Fitting a minibinder to a putative polysaccharide deacetylase

How can one small protein supply hydrogen bonds to exposed strand edges while also covering the greasy side chains beside them? That is the problem posed by this site on a putative polysaccharide deacetylase from a viral metagenome. All structures and binding effects here are predicted by computation, not measured in a laboratory.

Target sequence: MIIWFDDGYEVTYTKAYPVMKKLGLTGIVALATGYVGLNMVICTLRPGYGGNQPPRQMLSIDQLKELVADGWEIASHSVTHPYRFDELTIEDTRWELLASRDWIKDNLSVTPKKFVVPRHLIRPDQKDLVKQYYEYMRPLGGRPADTERVYHWLINVAEIRSFAEHKP

Starting binder, 63 residues: MITIILNLDGVTITITSTDKKQAMIVASQLIKALDGGRKYIVSKDEDGTIYITPADDDDDDIN

Predicted structure:
Amino acid sequence: MIIWFDDGYEVTYTKAYPVMKKLGLTGIVALATGYVGLNMVICTLRPGYGGNQPPRQMLSIDQLKELVADGWEIASHSVTHPYRFDELTIEDTRWELLASRDWIKDNLSVTPKKFVVPRHLIRPDQKDLVKQYYEYMRPLGGRPADTERVYHWLINVAEIRSFAEHKP
Amino acid sequence: MITIILNLDGVTITITSTDKKQAMIVASQLIKALDGGRKYIVSKDEDGTIYITPADDDDDDIN
């Protein structure tokens, strides 16, 4: 079982970490390194988005260090989490890949092996750069832009476990 | 192989497992910790990926 927590929100530490520890599980934080310790919403940087989402606390370096000490992995999610990573120049792509990697090494004493593509948007020439600096990329081959949802159910949290037993 | 994607209070959590039952148990525990006490839309795509979002929340792609 592999469990990813995207962007680096503090609720990963304050809310998810206690549950994960109780279950004997560790996760992977896909960290947007430029936002560590800030109070903001990454999506508010998105052109044309309404921006009405409340700001959220990001993980601190000390919280990240505690997660790492307890066996959690840190993956790079770039520095700035660009809205259009696939529109970056090769020079800016290289900077996002290397500056985020070096930040994680310098502050958390681990070299990240994995890169998570912001919004799943990446060109083939950018994939070649990811392979030079990282061992793994999520998503592999990119998220299908037109993935269609064919089934919908309205349930409460108590029903989620039984859903797995009775739904296709 | 199952993939479950949780969009909870702006946080995207991705669970991949060969054990569907255990993955759904972990998903339910994380939902209770982060956002519990709401209704959720559970949806499934053609690849069998399960998506869980609060029923009255906007679907936001921020990962």

At the start, binder strand 2 pairs with the target backbone at I2, W4 and D6, while strand 3 runs along target V150 to I155. Binder helix 1 covers nonpolar target residues, including F5, M20, V157 and I160, and the chain ends in an acidic tail. Each step makes changes to the parent, the best binder so far.

Q: What does I62->K do in the binder's tail?

A: Predicted affinity is about the same, and the parent stays. The isoleucine only grazes target D7 and C43, so little is given up when lysine finds no lasting partner. Elsewhere, binder D9 gains a salt bridge to target K15, without evident benefit.

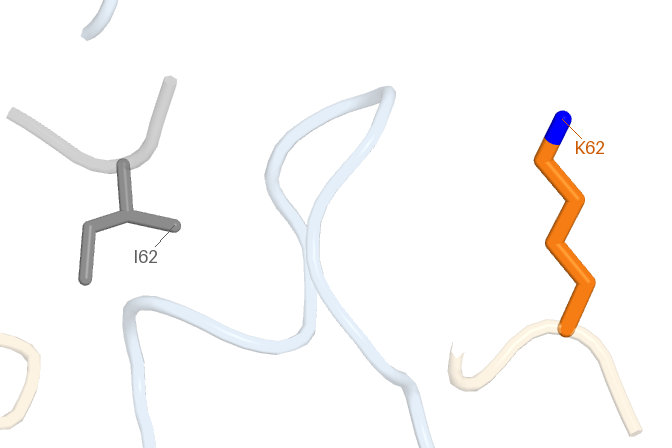
I62->K, with the old binder laid onto the new pose, the old side chain gray and the new orange; target residues, otherwise blue, are too distant to be drawn. The close-ups each come from a single predicted structure, whose polar contacts are dashed; some don't hold up in repeat predictions, and the text doesn't count them.

Q: How does I15->L/Y40->W/D59->V fare, across strand 2, strand 3 and the tail?

A: It ranks worse and is dropped. Leucine keeps the contacts with target M1 and I3, and position 59 stays unengaged. Binder Y40, however, has a backbone hydrogen bond to target I155 and rests against V157; tryptophan holds neither, and the binder shifts. The larger ring may disturb strand pairing, though it is not tested alone.

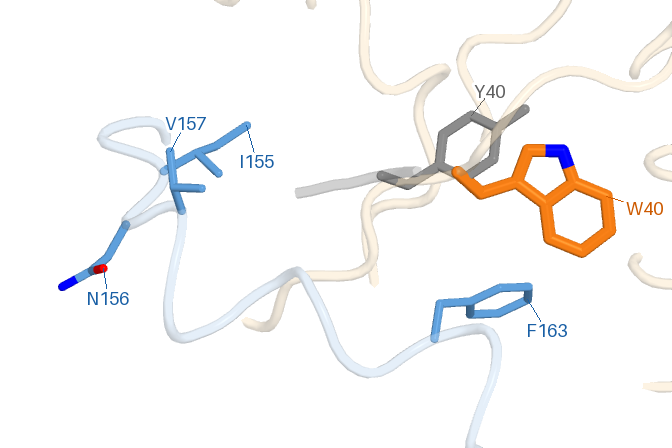
Y40->W with target I155, N156, V157 and F163.

Q: What follows from A23->K/S28->D/N63->D, in helix 1 and at the tail's tip?

A: A large predicted loss, so the parent stays. Binder D28 gains a salt bridge to target R161, and position 23 remains peripheral. But D63 gives up the asparagine's hydrogen bonds to target D6 and R119, and binder V42 unpairs from target W153. Another acid near target D6 and D7 may be unwelcome, but the blame cannot be apportioned.

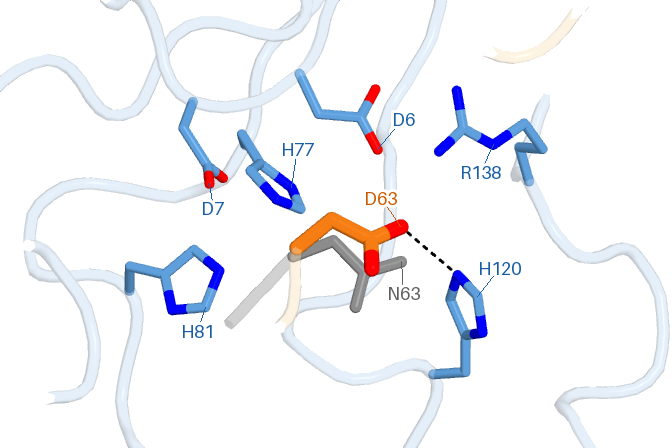
N63->D with target D6, D7, H77, H81, H120 and R138.

Q: Does I52->N in strand 4 matter?

A: The ranking hardly moves, and the change is not kept. Isoleucine brushes target I160, whereas asparagine has no stable contact. The binder shifts and loses backbone bonds to target W153 and I155, perhaps offset by new contacts with target F5 and K15.

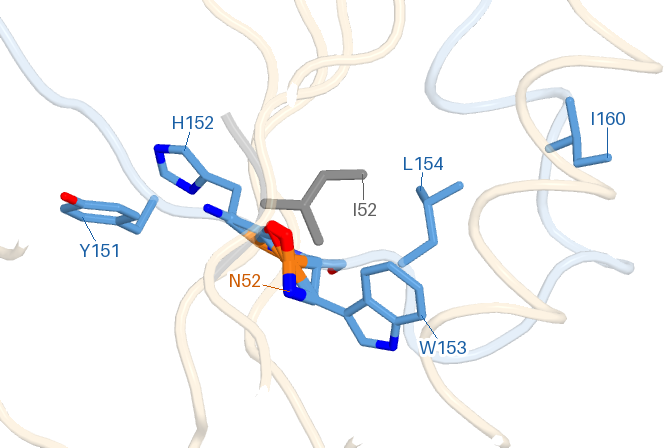
I52->N with target Y151 to L154 and I160.

Q: What happens with the charge reversal K44->E in strand 3?

A: Predicted binding holds level, and the parent stands. Lysine makes backbone bonds to target V150 and Y151 and also contacts P168. Glutamate keeps the V150 bond and forms a salt bridge with target K167, apparently an even trade.

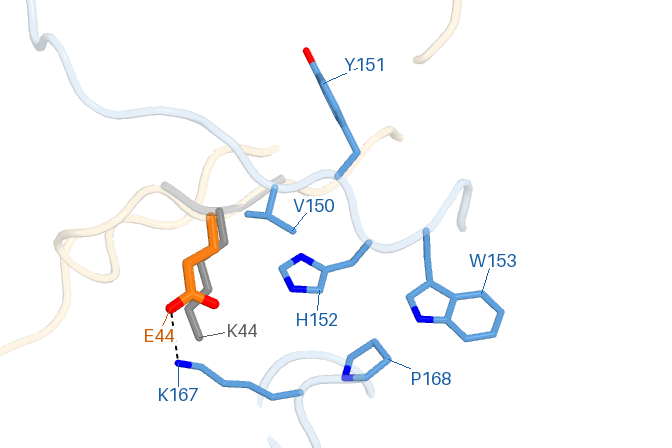
K44->E with target V150 to W153, K167 and P168.

Q: How does I15->Y/K21->I/K39->R fare, in strand 2, helix 1 and strand 3?

A: This is a far poorer predicted binder and is discarded. In the parent, I15 lies against target M1 and I3, K39 against target L154, and K21 just reaches target E165. The variant cannot be placed reliably on the target, so its contacts offer no explanation. Crowding by tyrosine is one possibility.

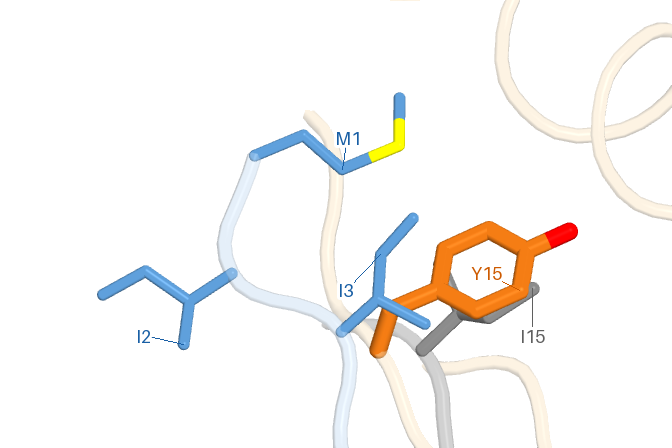
I15->Y with target M1, I2 and I3.

Q: What comes of S43->N/I62->V/N63->I, in strand 3 and the tail?

A: It ranks alongside the parent and is not adopted. Position 43 trades side-chain packing with target R149 and H152 for hydrogen bonds to the backbone of Y151 and H152. Binder V62 meets target I42, while I63 keeps the backbone bond to target R119 and exchanges D6 for H81. The binder also shifts, shedding contacts with target I160, R161 and F163, which may cancel any benefit.

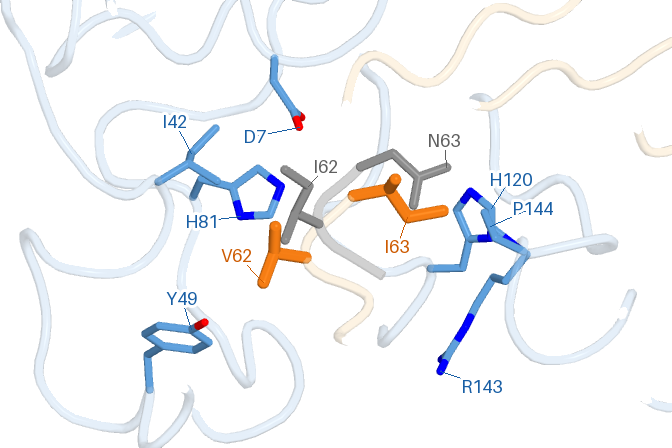
N63->I and I62->V with target residues including D7, I42, H81 and H120.

Q: What is the effect of T14->K/S17->I/D45->N, in strands 2 and 3?

A: Predicted affinity is much lower, and the parent stays. Lysine preserves the backbone bond to target W4 but brings positive charge close to target R138, a plausible source of repulsion. Position 17 still meets target M1, while N45 loosens the contact with target T147. Any of these changes could contribute.

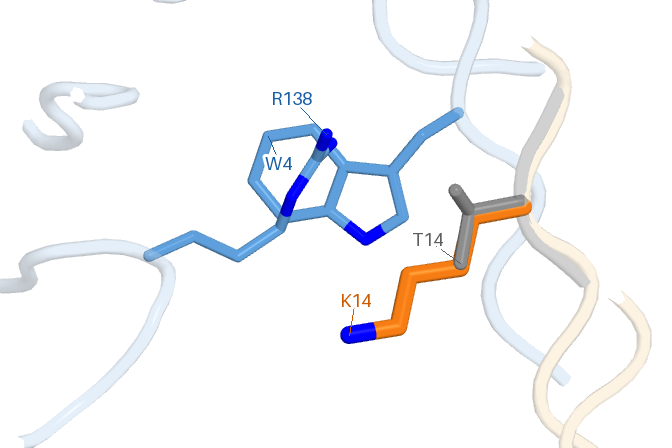
T14->K with target W4 and R138.

Q: What does E46->Y do in the loop after strand 3?

A: It brings no clear predicted gain or loss and is left behind. Glutamate sits near the like-charged target E148, while tyrosine leans on target V150. That looks favorable, and the contacts do not explain the flat result.

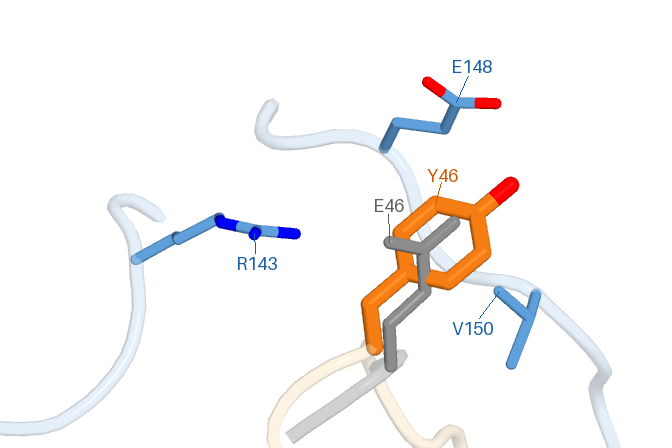
E46->Y with target R143, E148 and V150.

Q: How does I62->H fare in the tail?

A: Predicted affinity is similar, so isoleucine stays. Like lysine earlier, histidine replaces a marginal contact with nothing lasting, suggesting that this side chain contributes little. A salt bridge appears between binder D47 and target R143.

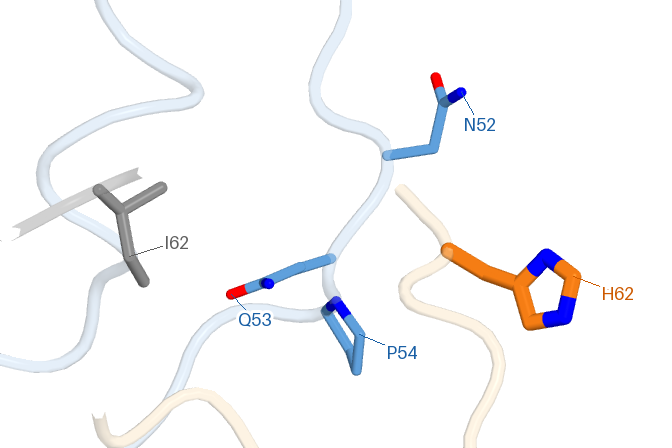
I62->H, with the old binder laid onto the new pose, and target N52, Q53 and P54.

Q: What follows from I31->A in helix 1?

A: It is predicted to boost binding and becomes the parent. Isoleucine presses against target V157 and I160, which alanine scarcely reaches. Meanwhile binder D9 gains a salt bridge to target K15, binder E46 gains a backbone bond to target E148, and binder L34 swaps target A16 for V11. Removing bulk may let the whole binder settle more comfortably, even at the cost of local contact.

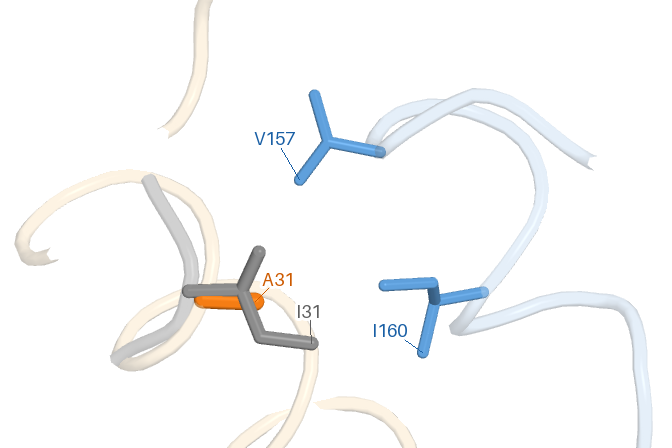
I31->A with target V157 and I160.

Q: What about its neighbor, with L30->P?

A: The design ranks far worse and is rejected. Leucine fills a nonpolar patch formed by target F5, A16, V19 and M20; with proline, no dependable bound arrangement emerges. Proline has less reach and lacks the backbone NH that a helix uses, so both packing and helix shape probably suffer.

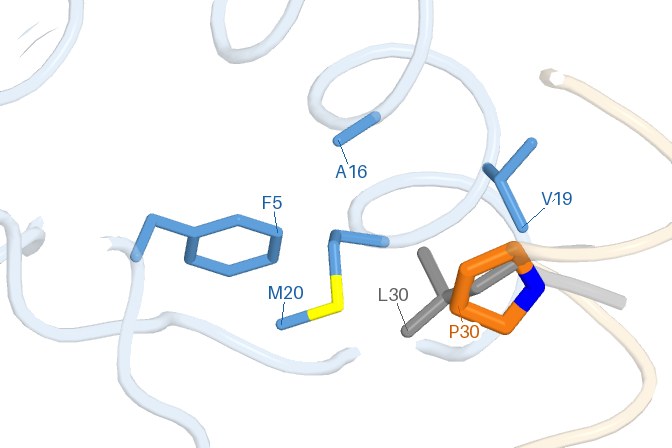
L30->P with target F5, A16, V19 and M20.

Q: Does D9->K, in the loop before strand 2, make a difference?

A: Predicted binding is essentially unchanged, and aspartate stays. Lysine forfeits the salt bridges to target K15 and R56 but keeps the backbone hydrogen bond to R56. Those bridges seem to be worth little, as is common where water competes for charged groups.

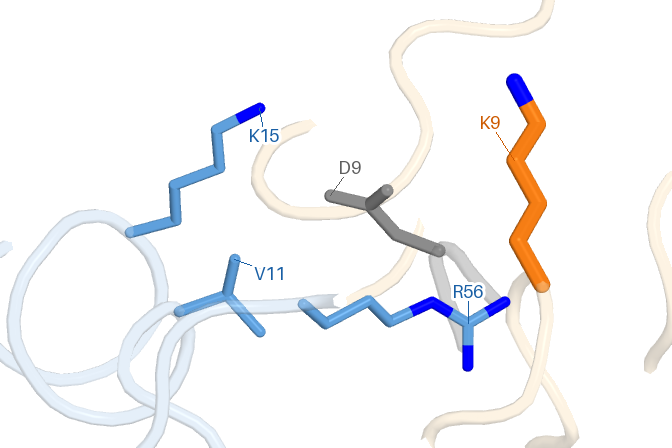
D9->K with target V11, K15 and R56.

Q: What does D61->W do in the tail?

A: It ranks about level and is not retained. Neither aspartate nor tryptophan settles on the target, so the large ring appears to have nothing to cover. Elsewhere, a hydrogen bond to target K15 appears, while contacts with target T147 and F163 are lost.

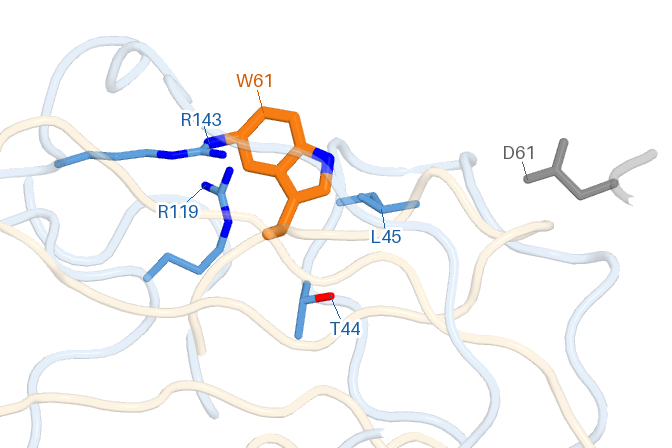
D61->W, with the old binder laid onto the new pose, and target T44, L45, R119 and R143.

Q: How does S28->H/Y51->H/D60->R fare, in helix 1, strand 4 and the tail?

A: It is a comparable predicted binder, and the parent stands. Binder S28 meets target I160 and R161, and binder Y51 meets target R149; neither histidine keeps these contacts, and position 60 stays free. The binder shifts and loses further helix contacts, leaving the even outcome unexplained.

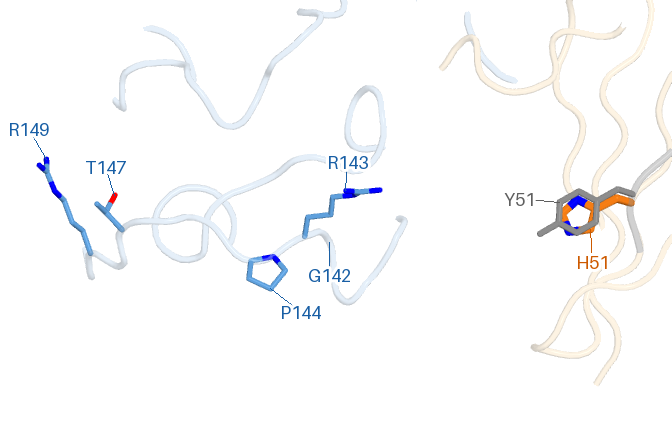
Y51->H with target G142, R143, P144, T147 and R149.

Q: What happens with D47->K, in the loop after strand 3?

A: Predicted affinity barely differs, so the change is set aside. Aspartate only skims target T147, and lysine finds no regular partner. Binder E46 loses its backbone bond to target E148, suggesting that this bond is dispensable.

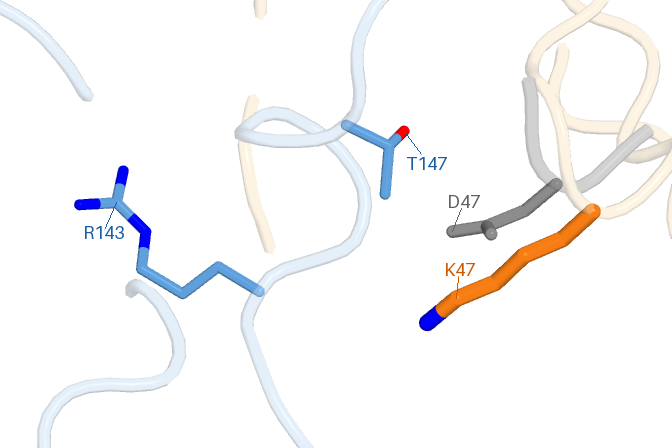
D47->K with target R143 and T147.

Q: What comes of T14->F/A23->R/I50->F, in strand 2, helix 1 and strand 4?

A: The set is predicted to diminish binding and is dropped. Binder F14 keeps its pairing with target W4 and reaches H120 and R138, while binder R23 forms a salt bridge with target E165. However, position 50 moves from target F163 to A164, binder M24 also leaves F163, and binder I15 leaves target M1. The added bulk may displace more useful packing, though no single change is isolated.

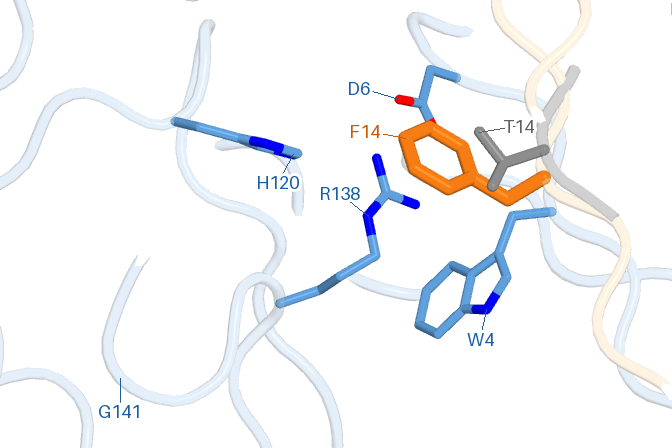
T14->F with target W4, D6, H120, R138 and G141.

Q: What does E46->D do in the loop after strand 3?

A: The ranking is steady, and glutamate stays. The shorter acid keeps both the backbone bond to target E148 and the proximity to its negative charge, so the chemistry is nearly identical.

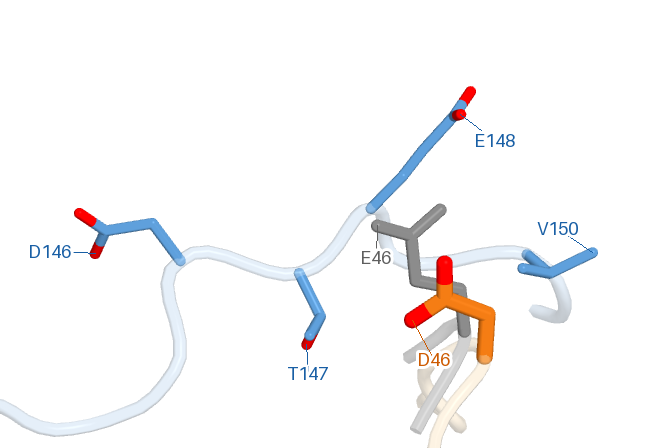
E46->D with target D146, T147, E148 and V150.

Q: How does G37->D/R38->G/K44->E fare, in strand 3 and the loop before it?

A: Predicted affinity is higher, and this becomes the parent. Binder R38 only grazes target N156 and V157, whereas G38 makes a backbone hydrogen bond to V157; D37 comes just within reach of that residue. Binder E44 keeps the backbone bonds to target V150 and Y151 and exchanges P168 for W153. Binder A33 and K39 also gain contacts with target V19 and N156, respectively. Glycine's flexibility may extend the strand pairing. Since K44->E alone is neutral on the earlier parent, the loop is the likelier source, though neither loop change is tested separately.

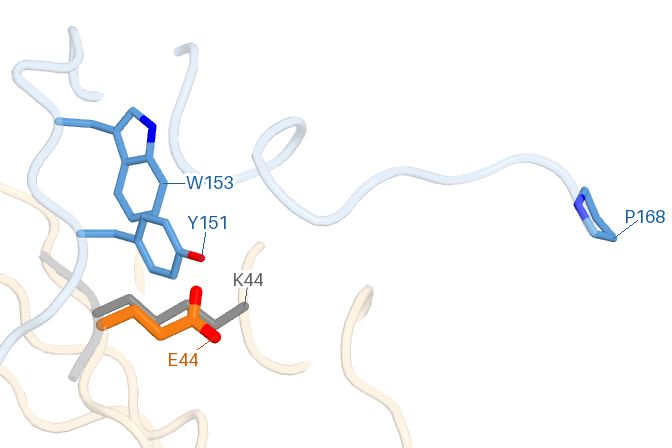
K44->E with target Y151, W153 and P168.

The best design overall carries I31->A/G37->D/R38->G/K44->E. It ranks far better than the start, and its interface is predicted with confidence.

Final binder: MITIILNLDGVTITITSTDKKQAMIVASQLAKALDGDGKYIVSEDEDGTIYITPADDDDDDIN

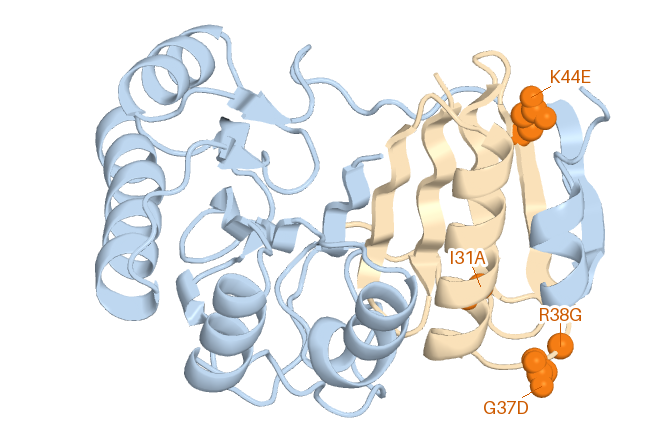
The final complex, with the target pale blue, the binder pale orange and side chains that differ from the start as orange spheres.

What does this target want? The predictions favor backbone pairing along both strand edges. Binder T12, T14 and T16 pair with target D6, W4 and I2, while binder G38, Y40, V42 and E44 follow the target from V157 back to V150. Glycine appears to suit position 38, and position 44 accepts either charge.

Around that framework, they favor nonpolar side chains of fitting size: binder I13 against target F5, I15 against target M1 and I3, L30 against target F5, A16 and M20, and binder M24, V42 and I50 around target F163. Facing target V157 and I160, tyrosine suits position 40, and a small alanine is preferred to isoleucine at 31. Charge at binder positions 9, 46 and 47 seems to matter little, as do the side chains tried at 61 and 62.

The clearest thing to avoid is proline at 30. More tentatively, because these changes come in groups, the predictions disfavor lysine or phenylalanine at 14, replacing I15, long basic residues at 23, larger rings at 40 or 50, and added acids at 28 and 63.